Researcher: The target is a response regulator receiver protein from Terriglobia.

Target sequence: MLEKSDAGKTLILLVEDNPADVGLFRLALKDAELDCDLTVLEDGAAALSLIRHSDTGAGARIPDLAVLDLNLPKNGGLEVLEAIRANSAFANMRVAILSSSSSPRERARIEEFGVDRFITKPLDLDGFLGIGSVLKDLLREGSGQSASAL

Starting binder sequence: PSEEALRKIEDGMEYLKKEYGVTYKIYPEPEFILVNLIVNEQLAYIIFDWKDQIIIRIVKNGELEQFTFKKRN

Modeller: All structures and binding effects here are computed rather than measured, and would need experiments to confirm them.

Researcher: Would A44H, on the binder's third strand, make binding weaker than in the starting design, or stronger?

Modeller: Much stronger, the predictions suggest. The starting design has no convincing placement on the target, whereas this candidate docks with H44 against target D124. The larger, polar histidine plausibly reaches and complements that acidic loop residue as alanine cannot. This becomes the reference, the design that further mutations build on.

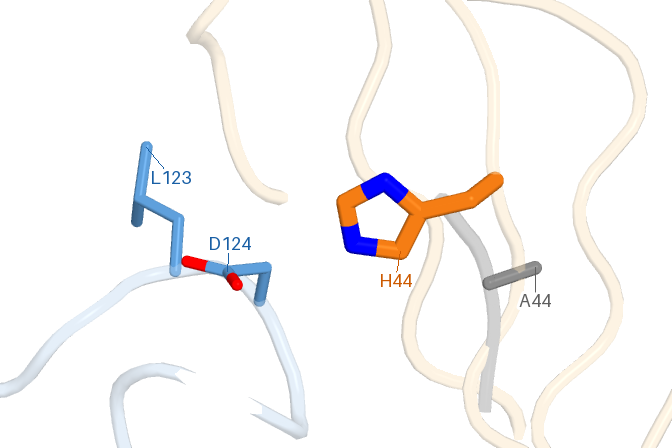
A44H near target L123 and D124, with the old binder laid onto the new pose, the old side chain gray, the new one orange and target residues blue. Throughout, dashed lines are the polar contacts of just the one model drawn; the text follows the consensus of the predictions, so the two can differ.

Researcher: Would E29Y/N36I strengthen the binder's grip?

Modeller: No, the predicted grip weakens greatly. In the reference, E29 on strand 1 touches target L27 and forms a salt bridge with target K30, while N36 on strand 2 meets target L125. The candidate has no dependable pose. Losing the charge pair may contribute, but the two mutations cannot be judged separately.

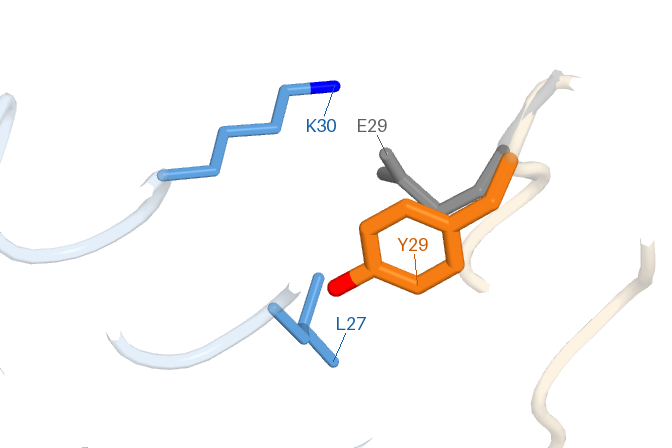
E29Y near target L27 and K30, with the variant laid onto the earlier pose.

Researcher: How does E29A/R57L compare with the reference?

Modeller: It is expected to underperform badly. Binder A29 loses hold of target L27 and K30. On strand 4, L57 touches target A20 where arginine pairs with target D21. The binder shifts, and its W50 leaves target P19. Removing both salt bridges may cost it its alignment.

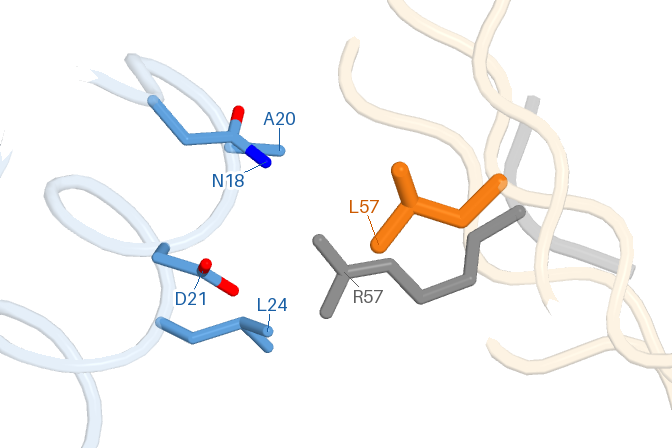
R57L with target N18, A20, D21 and L24.

Researcher: Would the Y27W variant bind more weakly than the reference, or more strongly?

Modeller: More weakly, by prediction. Both rings at this strand 1 position lie against target L27 and L125, so the contacts do not explain the drop. Perhaps the bulkier tryptophan fits those leucines less comfortably.

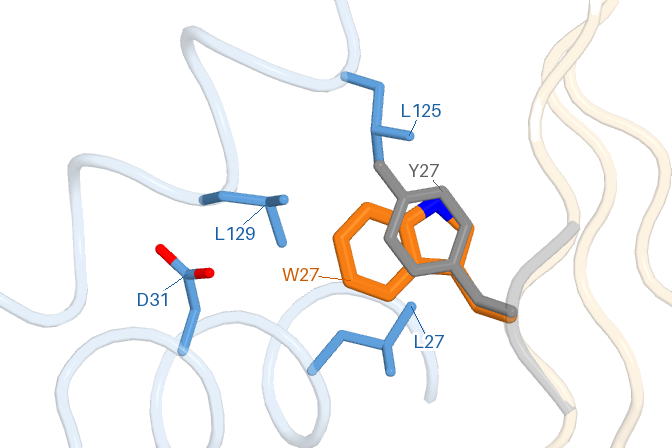
Y27W with target L27, D31, L125 and L129.

Researcher: Would Y27Q/F32Y tighten the binder's hold?

Modeller: No, the modelled hold is far weaker, with no reliable docking. In the reference, Y27 covers target L27 and L125, and F32 on strand 2 rests on target G23. Glutamine gives up an aromatic face and tyrosine adds a hydroxyl, and either could suit this nonpolar patch poorly.

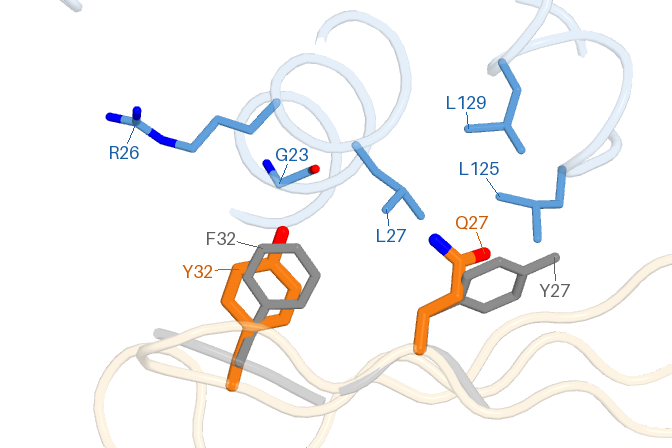
Y27Q/F32Y laid onto the earlier pose, with target G23, R26, L27, L125 and L129.

Researcher: Evaluate R57K/E63K against the reference.

Modeller: It probably outperforms the reference. Binder K57 keeps the salt bridge to target D21 and adds contact with target L24, although binder E29 loses its packing against target K30. Lysine may suit this spot by offering a charge to the aspartate and a flexible hydrocarbon stem to the leucine. Position 63, on strand 5, has no lasting target contact before or after, but could still contribute. Both mutations join A44H in the reference.

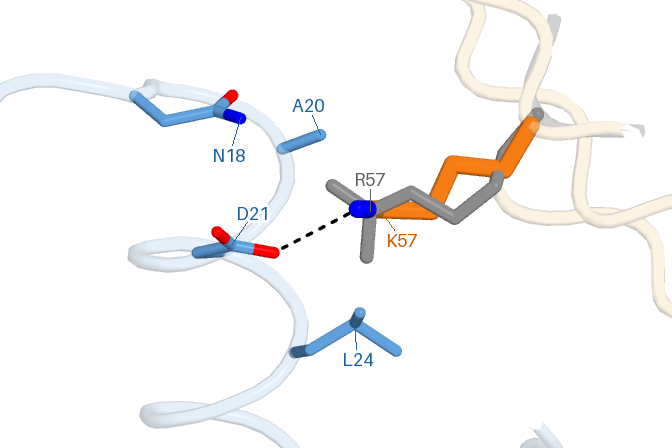
R57K with target N18, A20, D21 and L24.

Researcher: Would F48W/V59S make binding weaker or stronger?

Modeller: Much weaker, as computed. The reference sets F48, on strand 3, against target A20 and L24, and V59, on strand 4, against target L123. The candidate cannot be placed with confidence. Tryptophan may crowd the target helix, serine may leave target L123 without a nonpolar partner, or both.

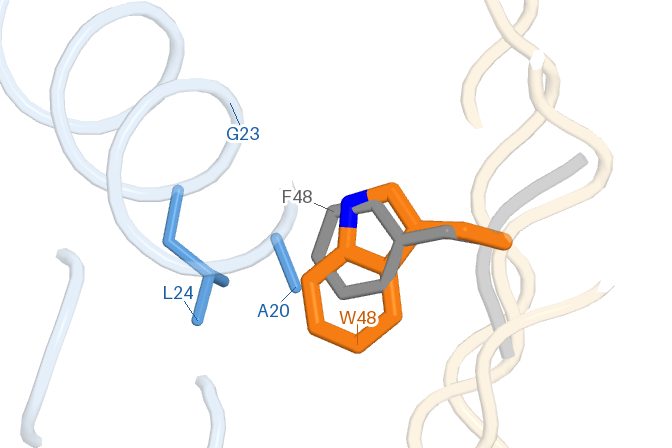
F48W with target A20, G23 and L24.

Researcher: Would N36E improve the grip?

Modeller: No, it sharply weakens the predicted grip. Glutamate touches target L125 just as asparagine does, so no lost contact accounts for this. One inference is that a negative charge sits badly against that leucine, which is flanked by target D124 and D126.

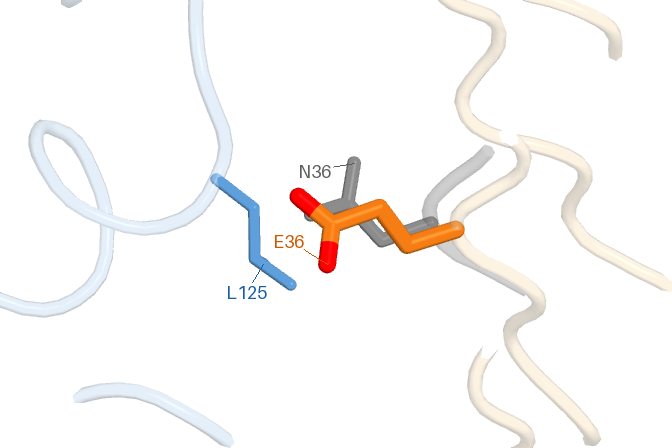
N36E with target L125.

Researcher: How does K8I/L34A fare against the reference?

Modeller: It is predicted to do better. On strand 2, L34 contacts target L24 and L125, whereas A34 only grazes target L27. Meanwhile, binder K57 gains contact with target A20. A smaller side chain may let the sheet settle more favorably. Position 8, in the binder's first helix, makes no stable target contact as either residue, though an effect on the fold is possible. Neither mutation can take sole credit, and both carry forward.

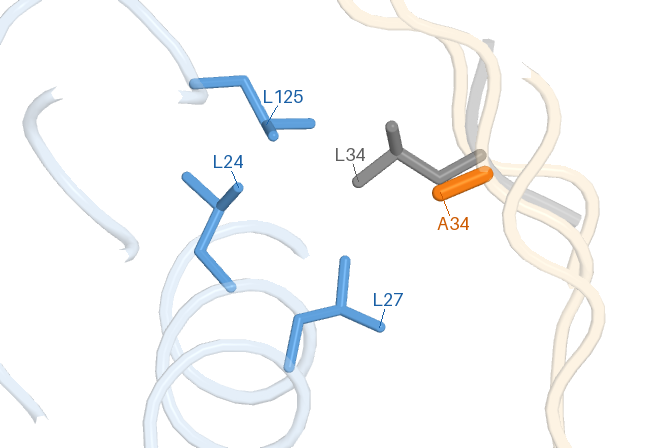
L34A with target L24, L27 and L125.

Researcher: Would E29F/L64F bind less tightly than this reference, or more?

Modeller: Far less tightly, by prediction, and no clear pose emerges. Phenylalanine cannot reproduce the salt bridge from binder E29 to target K30, even if it could cover target L27 as glutamate does. On strand 5, L64 meets target L123, where a rigid ring might fit poorly. Either change could be responsible.

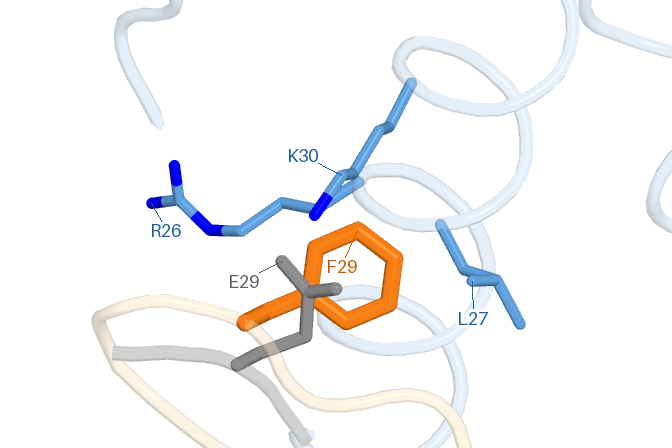
E29F with target R26, L27 and K30.

Researcher: Would W50F/Q66E strengthen binding?

Modeller: Yes, it strengthens computed binding. In a binder loop, W50 touches target P19, while F50 reaches both P19 and A20, suggesting that the smaller ring fits the start of that helix better. On strand 5, E66 preserves glutamine's hydrogen bond to target N18. Binder F48 loses contact with target G23, and binder K57 with target A20, yet the pair of mutations comes out ahead and enters the reference.

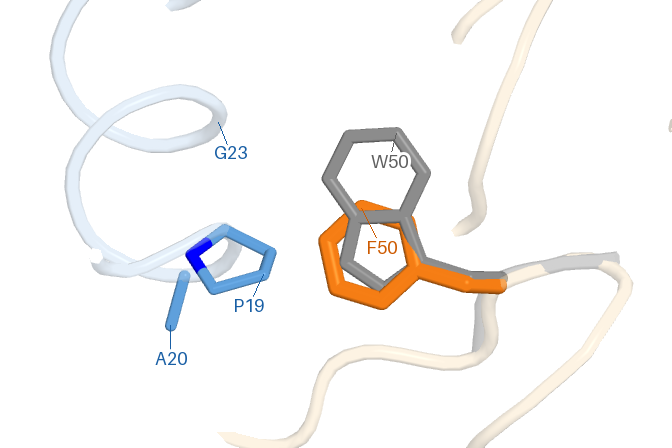
W50F with target P19, A20 and G23.

Researcher: Assess Y27H/I55Y against the reference.

Modeller: It probably falls far short, and its placement is uncertain. The reference has Y27 on target L27 and L125, and I55, on strand 4, on target P19 and A20. Histidine offers the leucines less nonpolar surface, while tyrosine may be too large for isoleucine's space.

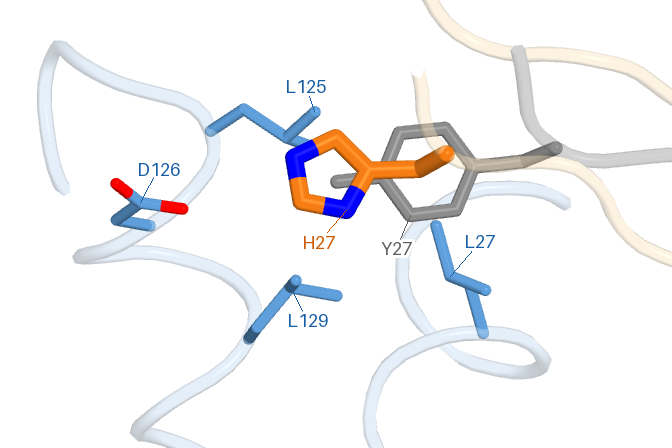
Y27H with target L27, L125, D126 and L129.

Researcher: Would I55V/E66Y give a weaker or a stronger binder?

Modeller: A much weaker one is expected. Binder V55 only brushes target P19 and A20, where isoleucine sits snugly, and binder F50 loses target A20. Binder Y66 trades the hydrogen bond to target N18 for one to target D21, and lies against target N18 and A20. Those new contacts may fail to offset the looser packing, or the tyrosine may itself displace its neighbors.

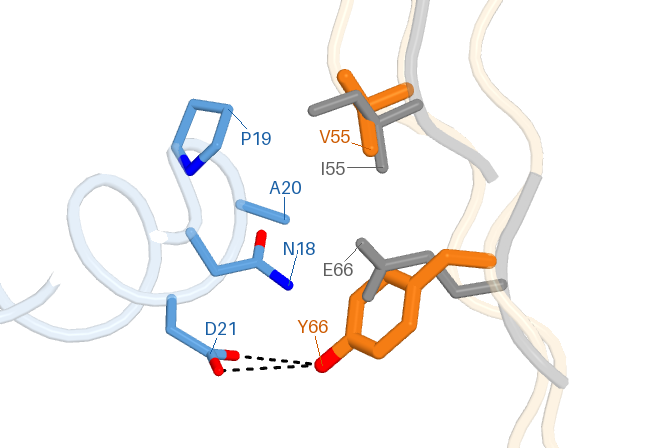
I55V/E66Y with target N18, P19, A20 and D21.

Researcher: Would F32A/F48W give a firmer grip?

Modeller: No, the predicted grip is much poorer, with no settled binding mode. Alanine removes the ring that binder F32 lays over target G23 and L27, and tryptophan enlarges the one facing target A20 and L24. Both candidates containing F48W fare badly, which casts suspicion on it, but neither isolates it.

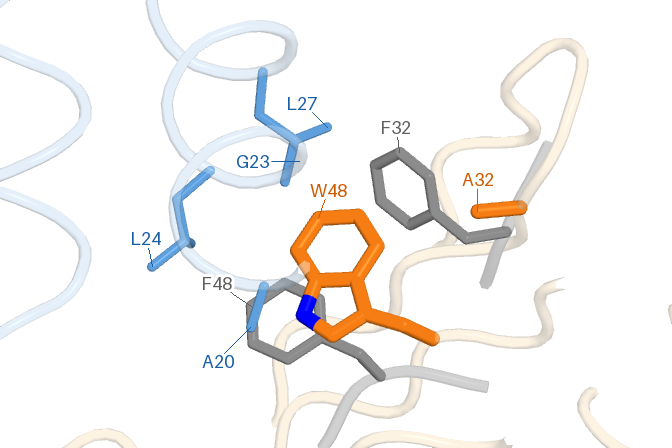
F32A/F48W with target A20, G23, L24 and L27.

Researcher: How does N36L/F50Y measure up?

Modeller: It probably underperforms the reference by a wide margin, and lacks a trustworthy pose. Leucine might seem a natural partner for target L125, but binder N36 could be supplying a useful shape or polarity there. Tyrosine also adds a hydroxyl where binder F50 meets the nonpolar target P19 and A20. The cause remains unresolved.

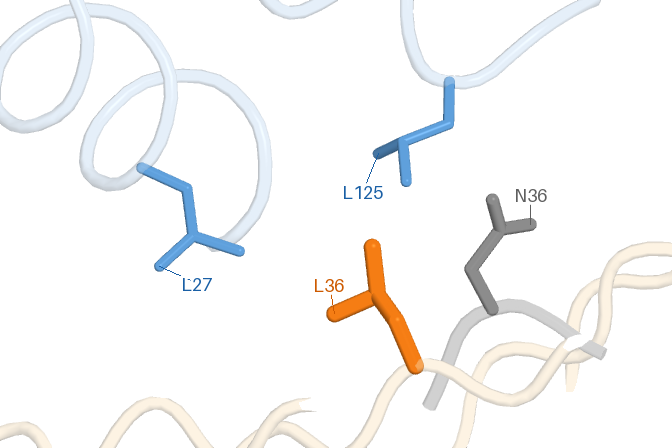
N36L with target L27 and L125.

Researcher: Would F48V/E66D bind more weakly or more strongly?

Modeller: Much more weakly, as modelled, with no well-defined docking. Both side chains get shorter. Valine may not reach target A20 and L24 as binder F48 does, and aspartate may miss the hydrogen bond that binder E66 makes to target N18.

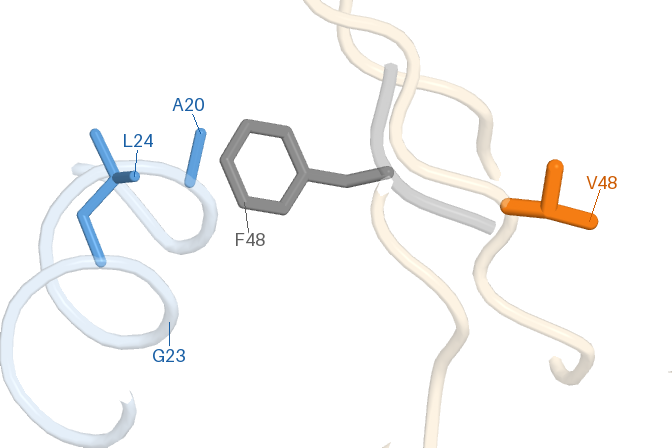
F48V laid onto the earlier pose, with target A20, G23 and L24.

Researcher: Which design comes out best overall?

Modeller: The one carrying K8I/L34A/A44H/W50F/R57K/E63K/Q66E. It has a confidently modelled interface and is predicted to bind far better than the start.

Final sequence: PSEEALRIIEDGMEYLKKEYGVTYKIYPEPEFIAVNLIVNEQLHYIIFDFKDQIIIKIVKNGKLEEFTFKKRN

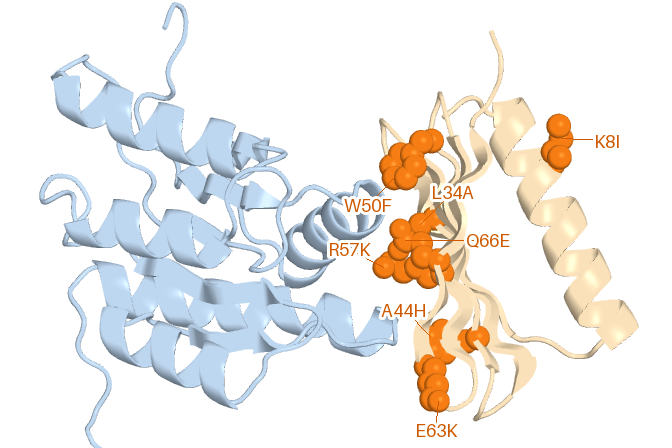
The whole final complex, with the target pale blue, the binder pale orange and side chains that differ from the start as orange spheres.

Researcher: What does this target want from a binder?

Modeller: The predictions favor a sheet with a closely fitted nonpolar face. Binder Y27 and F32 supply aromatic rings for target G23, L27 and L125. Binder F48, F50 and I55 cover target P19, A20 and L24 with phenyl rings and a branched chain. Aliphatic side chains complete the face, with binder I46 on target L125, and binder V59 and L64 on target L123.

Around that face, they favor matched polar partners: acidic binder E29 for target K30, basic binder K57 for target D21, and binder E66 hydrogen bonding to target N18. Binder H44, a large gain on its own, rests on target D124 and, in the final design, hydrogen bonds to the backbone of target L123. Neutral asparagine is favored at binder position 36, and a small residue is accommodated at 34.

The clearest things to avoid are glutamate at binder position 36 and tryptophan at 27, each unfavorable alone. Paired mutations also argue, less specifically, against removing the salt bridges, resizing binder F48 or I55, or making the nonpolar face more polar.